Side-chain replacements in a minibinder against guanylate kinase

The target is guanylate kinase from Bacillota.

Target sequence: MSDRGILIVLSGPSGAGKGTICAALRQQMPNLVYSVSMTTRAPRVGEEEGVSYFFRDKEEFQRLIKEDAFLEYAQVYDNFYGTPKQHVMDLLAEGKSVILEIDIQGAMQVKERFSEAVFIYIVPPSLDILSNRLRDRGTDAADVIDKRLSKASSELALAHRYDYIVVNDVLPDAVEKVASILRAEACKIKRNKEKIQYIYKQYGGKKE

Starting binder sequence: VSDDPDSLEARFFRALERFQELEDEYVPPRMRPGDVELTPEVRARFEEVARELLALIPEGMPESLRRYLIAKLRSALGQ

The predicted pose of the binder on its target:
């Protein structure tokens, strides 16, 4: 019987508290792990191979791109960052669930390559309240405020491509909502076909 | 996560939230504070919160999460 883990993709605008939610979930759900990313930047003091990142040179990273070895990747300035596909698949096969805290471009790549993932968008309690407060304060130039509001609107418009939305107002409540989503996803028939077939055989299935 | 605002757990997560707000404001996605040119004032804010977090890490935290957080916080301290 398969106890395959679930891949979760968590996104949201700056200030939504995604990382804090992830840390709190991992503290209370020991079977939930981060995916270790691969990067082409050099390791810094205190960083450890296989814990902080998988550190590789640019030539190797480019070869892995051509081999379709990533669920998602991005270039940030002179360096590449990516989620190794096989590493995630191995963790899921071990029954561990994997959280990817990535931006919307990375999330769309995952959605194309692994549509079974659960896509959750974390938002602050109100963008309208944030918008009104920025305008009422009058501390920023109008063009700066417009740019910030346009970016927030653009990011929010893309949230409809996700499976769930969670408002992060009070941290424990947001964490419980995400945990509830994961528990519900684990109960989906499509994730339990072998278990259901086994149960059917024991309780009501006929040998035919 | 505890609802008690004075608990050590709640203090840890509030400090973590402040650290991540600084990252969201000053650090491009995928990068870490040590990878970015920060003003002395902003760097001091990162260092202050990072030291607070290191002092508040719960004893019962899973080892893999603890190692991940320590590496992240040391990067912020230039260590």
């Amino acid at each position: 019987m398969s106890d395959r883990g679930i891949l979760i993709v968590l996104s949201g605008p700056s200030g939504a508290g995604k990382g804090t939610i992830c840390a709190a979930l991992r503290q209370q759900m020991p079977n939930l792990v981060y995916s270790v990313s691969m990067t082409t930047r050099a390791p810094r003091v205190g960083e450890e191979e296989g814990v902080s990142y998988f550190f590789r040179d640019k030539e190797e990273f480019q070869r892995l791109i051509k081999e379709d070895a990533f669920l998602e990747y991005a270039q940030v300035y002179d360096n590449f960052y990516g989620t190794p596909k096989q590493h995630v698949m191995d963790l899921l096969a071990e029954g561990k669930s994997v959280i990817l805290e990535i931006d919307i471009q990375g999330a769309m790549q995952v959605k194309e390559r692994f549509s079974e993932a659960v896509f959750i968008y974390i938002v602050p309690p109100s963008l309208d309240i944030l918008s009104n407060r920025l305008r009422d304060r009058g501390t920023d130039a109008a063009d700066v405020i417009d740019k910030r509001l346009s970016k927030a609107s653009s990011e929010l418009a893309l949230a409809h491509r996700y499976d769930y939305i969670v408002v992060n107002d009070v941290l424990p409540d947001a964490v419980e909502k995400v945990a509830s989503i994961l528990r519900a996803e684990a109960c989906k028939i499509k994730r339990n076909k072998e278990k259901i077939q086994y149960i059917y055989k024991q309780y009501g299935g006929k040998k035919e | 996560v505890s609802d008690d605002p004075d608990s050590l757990e709640a203090r840890f997560f509030r400090a973590l939230e402040r650290f991540q707000e600084l990252e969201d404001e000053y650090v491009p996605p995928r990068m870490r504070p040590g990878d970015v040119e920060l003003t002395p004032e902003v760097r001091a804010r990162f260092e202050e919160v990072a030291r607070e977090l290191l002092a508040l890490i719960p004893e019962g935290m899973p080892e893999s999460l603890r190692r991940y957080l320590i590496a992240k916080l040391r990067s912020a301290l230039g260590q």

All structures and binding outcomes here are predictions, with no laboratory measurements behind them.

The first mutant carries Asp3Arg, in the binder's opening loop, where the aspartate only grazes target Pro172. It is predicted to bind more tightly than the starting design. Arg3 rests against Pro172 and forms a salt bridge with target Asp173, so a long, positive side chain probably suits this acidic spot. This mutant becomes the reference, the best design so far, on which new mutants are built and against which they are judged.

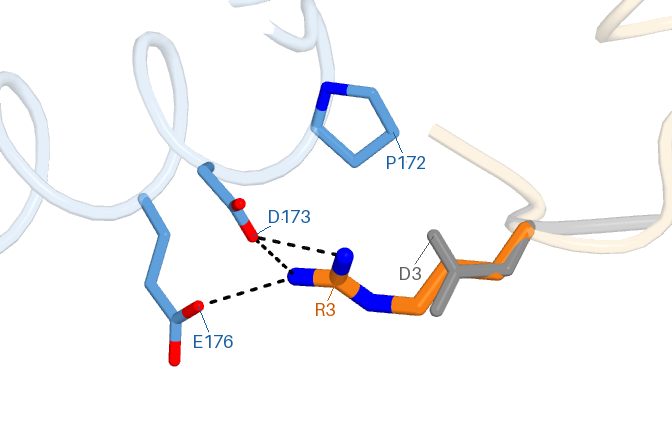
Asp3Arg near target Pro172, Asp173 and Glu176, with the old side chain gray, the new one orange and target residues blue. The close-ups each come from a single predicted structure, whose polar contacts are dashed; a bond that most other predictions lack is treated as absent in the text.

The second mutant combines Arg3Asp, Asp24Glu, Met61Leu and Ala71Pro. Arg3 holds the bridge just described, and Asp24, in helix 1, touches target Ser14 and hydrogen-bonds to the Gly15 backbone. Loop residue Met61 and Ala71, in helix 3, brush target Gln27 and Ser52 respectively. The mutant scores far below the reference, and the model cannot place it reliably. Losing the bridge and putting proline in a helix are both plausible causes.

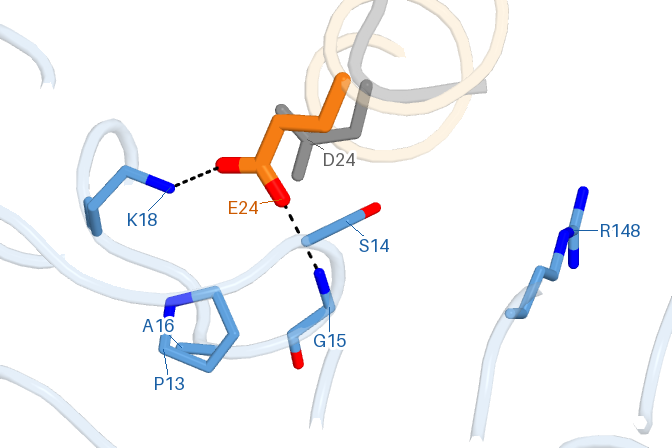
Asp24Glu beside target Ser14, Gly15 and Lys18.

Met31Tyr alters a loop residue lying against target Val76 and Tyr77. By the model, this mutant is much less likely to bind. No dependable arrangement emerges; perhaps a rigid ring cannot fit where flexible methionine does.

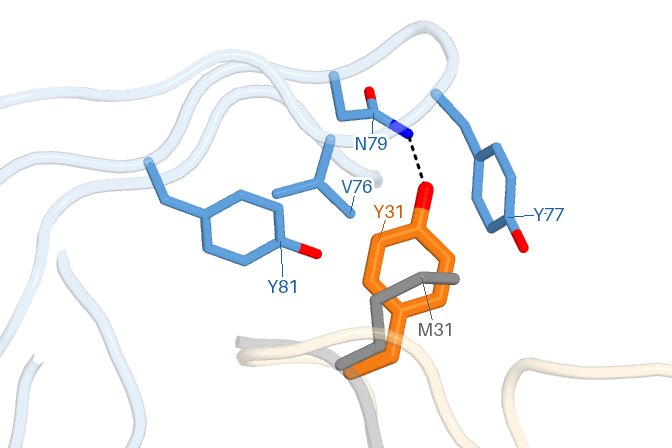
Met31Tyr with target Val76, Tyr77 and Tyr81.

Glu21Ala and Asp35Glu change two acidic residues: Glu21, in helix 1, pairs with target Arg137, and loop residue Asp35 with target Arg41 and Arg44. Predicted binding is far weaker, and the binder's position becomes uncertain. Removing one charge and shifting the other may disrupt these salt bridges, though either replacement could be responsible.

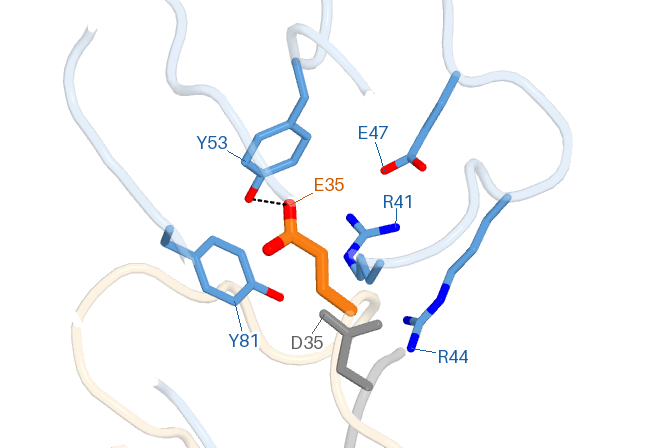
Asp35Glu near target Arg41 and Arg44.

Glu17Phe puts an aromatic ring in helix 1, where the glutamate lightly touches target Thr20. The mutant scores far below the reference. It yields no trustworthy complex, so there are no contacts to explain the drop.

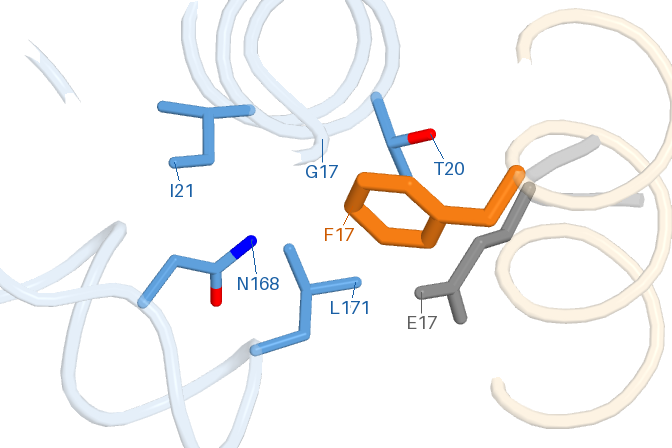
Glu17Phe, overlaid on the earlier design's pose, near target Gly17, Thr20 and Leu171.

Next come Leu16Pro and Arg30Ala. Leu16, in helix 1, skims target Thr20 and Ala23. Loop residue Arg30 bridges to target Glu72 and Asp103, lies against Val76 and Tyr81, and bonds through its backbone to Tyr53. This mutant is predicted to bind much more weakly and has no reliable placement. Proline may distort the helix, while alanine cannot supply arginine's charge or reach.

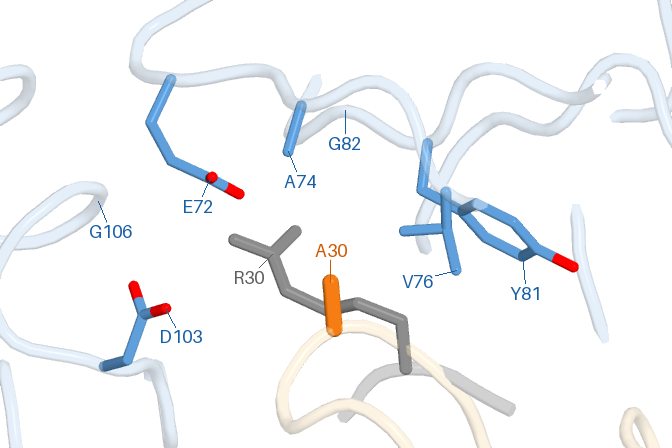
Arg30Ala among target Glu72, Val76, Tyr81 and Asp103.

Tyr26Ala removes a helix 1 ring that barely reaches target Thr139 and Asp140. The mutant scores about level with the reference, which is retained. Ala26 makes no lasting contact, suggesting that the ring contributes little.

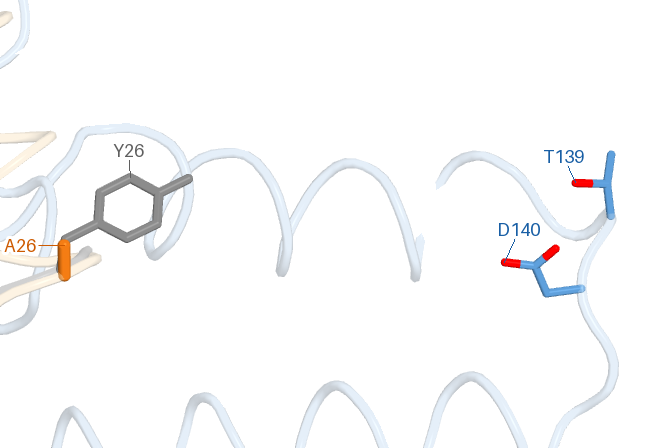
Tyr26Ala beside target Thr139 and Asp140.

Gln20Glu arrives with Ala71His. Gln20, in helix 1, hydrogen-bonds to the backbone of target Gly19 and Thr20 and to the Thr20 side chain, while Ala71 just reaches target Ser52. The mutant is more likely to bind, by the model. Glu20 keeps those bonds and adds one to the target Lys18 backbone, and His71 contacts target Glu47 and hydrogen-bonds to Ser52. This glycine-rich stretch of the target normally cradles phosphate, so it plausibly welcomes a carboxylate despite nearby target Glu101. Either replacement may account for the gain, and both enter the reference.

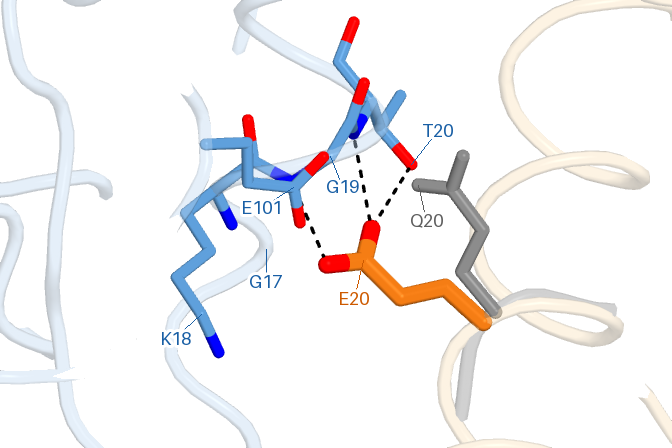
Gln20Glu with target Gly17, Lys18, Gly19, Thr20 and Glu101.

Phe13Tyr adds a hydroxyl to a helix 1 ring nestled against target Ala23, Ala24, Gln27 and Leu171. Predicted binding is essentially unchanged, and Phe13 stays. Tyrosine preserves the packing and hydrogen-bonds to Gln27, but binder His71 loses its bond to target Ser52, possibly offsetting any benefit.

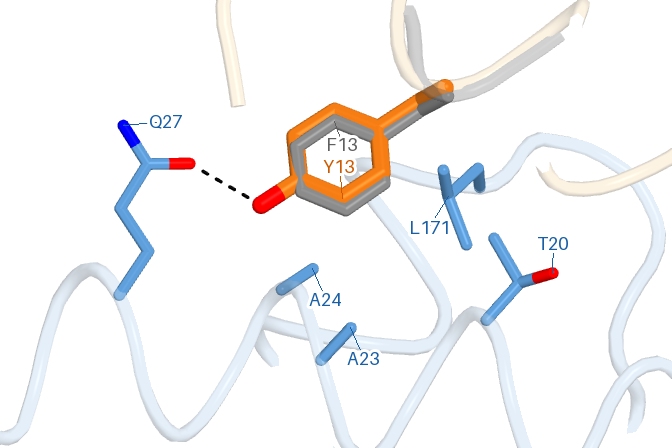
Phe13Tyr against target Ala23, Ala24, Gln27 and Leu171.

Another mutant pairs Asp24Glu with Leu65Asp. Asp24 contacts target Ser14, Gly15 and Arg148, and Leu65, in helix 3, leans on target Arg26 and Gln27. It scores below the reference. Glu24 gains salt bridges to target Lys18 and Arg137, and Asp65 gains one to Arg26, but leucine's packing and other binder contacts with Gln27 disappear. The bridges may not repay the lost packing and the cost of stripping water from charges.

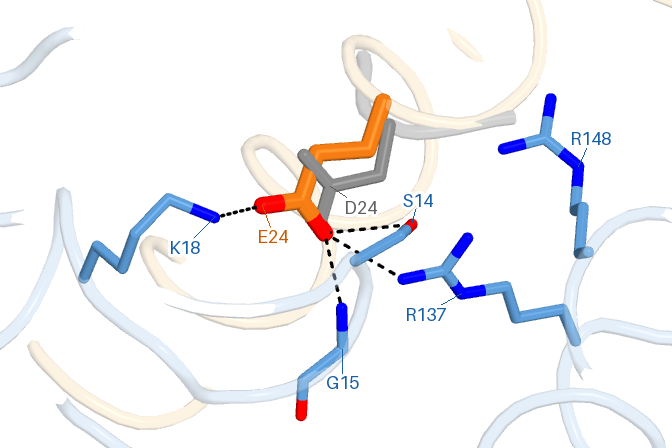
Asp24Glu near target Ser14, Lys18 and Arg137.

Ser64Trp enlarges a helix 3 residue in faint contact with target Arg26. The model finds this mutant far less likely to bind. Tryptophan settles against target Arg26 and Pro30, while binder Arg67 loses its salt bridge to target Glu48. The bulk may disturb how the helix sits, though the contacts hardly explain so large a drop.

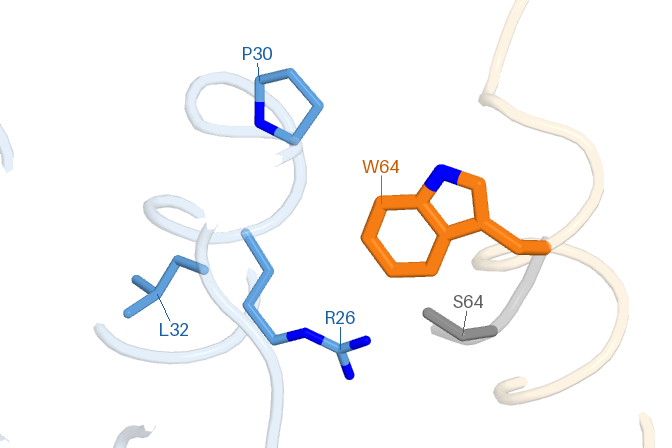
Ser64Trp beside target Arg26, Pro30 and Leu32.

Glu25Asp shortens a helix 1 side chain that touches target Arg137 and Arg148, bridging to the former, close to target Asp140. The mutant scores about the same, so the reference keeps Glu25. Aspartate bridges to both arginines, suggesting that either length serves here.

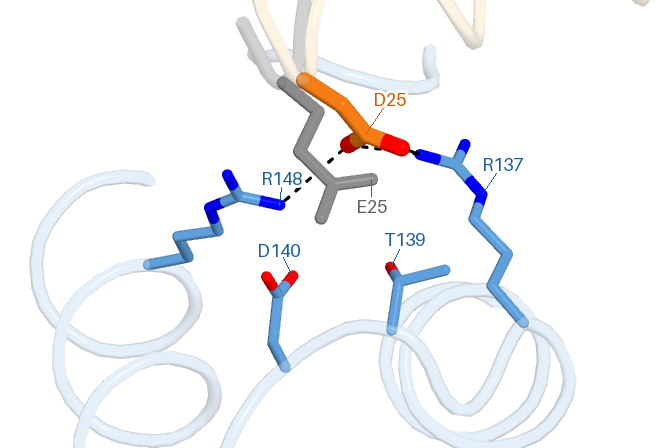
Glu25Asp with target Arg137, Asp140 and Arg148.

Tyr68Leu replaces the helix 3 ring resting on target Tyr34. Predicted binding is much weaker. The binder adopts a different orientation, with Leu68 against target Ala23, Ala24 and Gln27, so the aromatic pairing probably helps hold the original one.

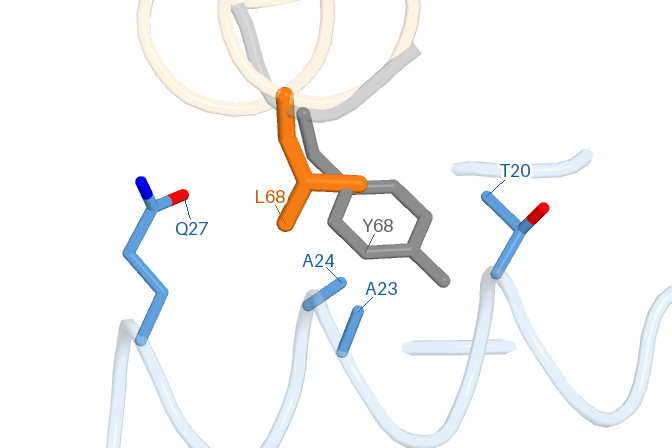
Tyr68Leu near target Ala23, Ala24 and Gln27, with the old binder overlaid on the new pose.

Ala10Gly, Glu17Phe, Arg32Leu and Glu47Ala are made together. Binder Ala10 and Glu47, in helices 1 and 2, have no persistent target contacts, and Glu17 now lies against target Thr20. Loop residue Arg32 bridges to the target's Glu47 and touches its Tyr53, but sits near its positively charged Arg41. This mutant scores far above the reference and takes its place.

Phe17 lies across target Gly17, Thr20 and Arg133, Leu32 only brushes its neighbors, and Gly10 and Ala47 still make no stable contact. Added packing and relief of charge repulsion may both help. Since Glu17Phe alone scores poorly in the earlier reference, its effect seems to depend on the accompanying replacements or on the inherited Glu20 and His71.

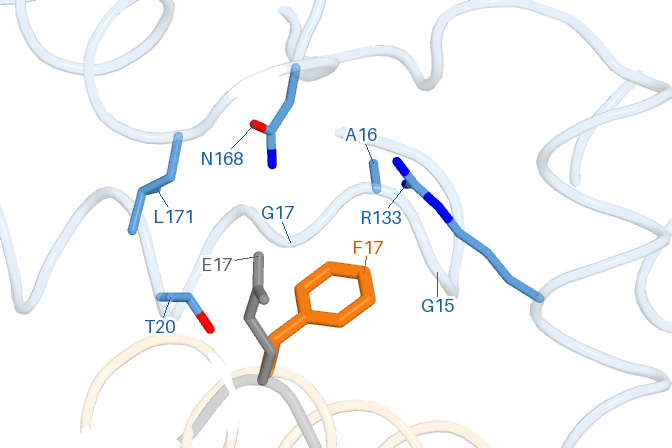
Glu17Phe among target Gly17, Thr20 and Arg133.

Asp24Glu is then combined with His71Ala. Asp24 still meets target Ser14 and Gly15, while His71 now hydrogen-bonds to target Glu47. The mutant is predicted to bind more weakly. Glu24 adds a bridge to target Lys18, but Ala71 loses contact, and binder Glu21 and Glu25 give up contacts with target Arg137 and Arg148 respectively. The missing histidine or the longer acid could be the cause.

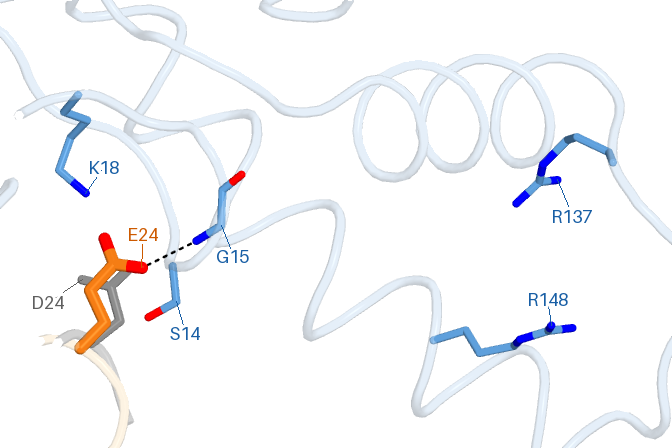
Asp24Glu with target Ser14, Gly15 and Lys18.

Arg30Gly and Leu65Val shrink two side chains: Arg30 engages target Glu72, Val76 and Tyr81, and Leu65 covers target Ala23, Arg26 and Gln27. The mutant scores far below the reference. Gly30 offers only backbone hydrogen bonds, to target Arg41 and Tyr81, and Val65 reaches only Arg26. The lost salt bridge and reduced packing are likely contributors.

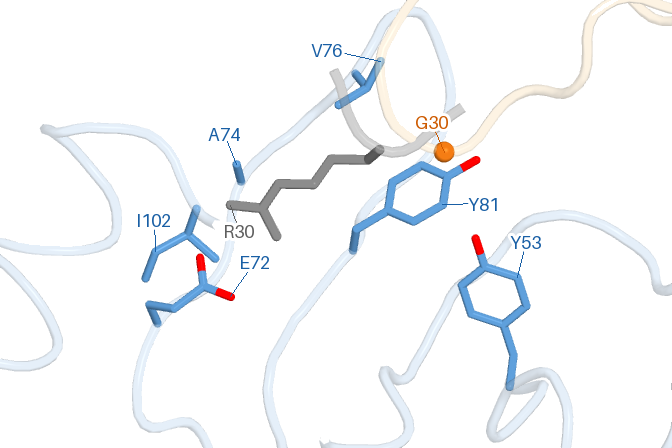
Arg30Gly near target Glu72, Val76 and Tyr81.

The best design overall carries Asp3Arg, Ala10Gly, Glu17Phe, Gln20Glu, Arg32Leu, Glu47Ala and Ala71His. It is predicted to bind far more tightly than the starting design, with a confidently modeled interface.

Final binder sequence: VSRDPDSLEGRFFRALFRFEELEDEYVPPRMLPGDVELTPEVRARFAEVARELLALIPEGMPESLRRYLIHKLRSALGQ

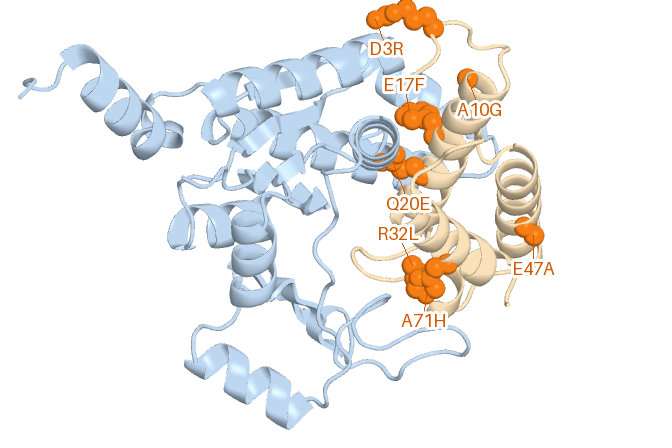
The final complex, with the target pale blue, the binder pale orange and side chains that differ from the start as orange spheres.

Against this target, the predictions favor a binder whose first helix presents acids to the glycine-rich stretch, through Glu20 and Asp24, and to target Arg137 and Arg148, through Glu21 and either acid at position 25. They favor arginine at binder positions 3 and 30, facing target Asp173 and Glu72, and retain Asp35 opposite target Arg41 and Arg44. Packing comes from the binder's aromatic rings at 13 and 68, along with Met31 and Leu65. Phe17, Glu20, Leu32 and His71 are supported only in combinations, and the evidence for positions 21, 24, 30, 35 and 65 also comes from combined replacements.

The predictions disfavor tyrosine at binder position 31, tryptophan at 64 and leucine at 68. Every mutant with Glu24 or a new helical proline also scores lower, although neither is tested alone. Extra salt bridges are no guarantee of a better prediction, particularly when existing packing is lost along the way.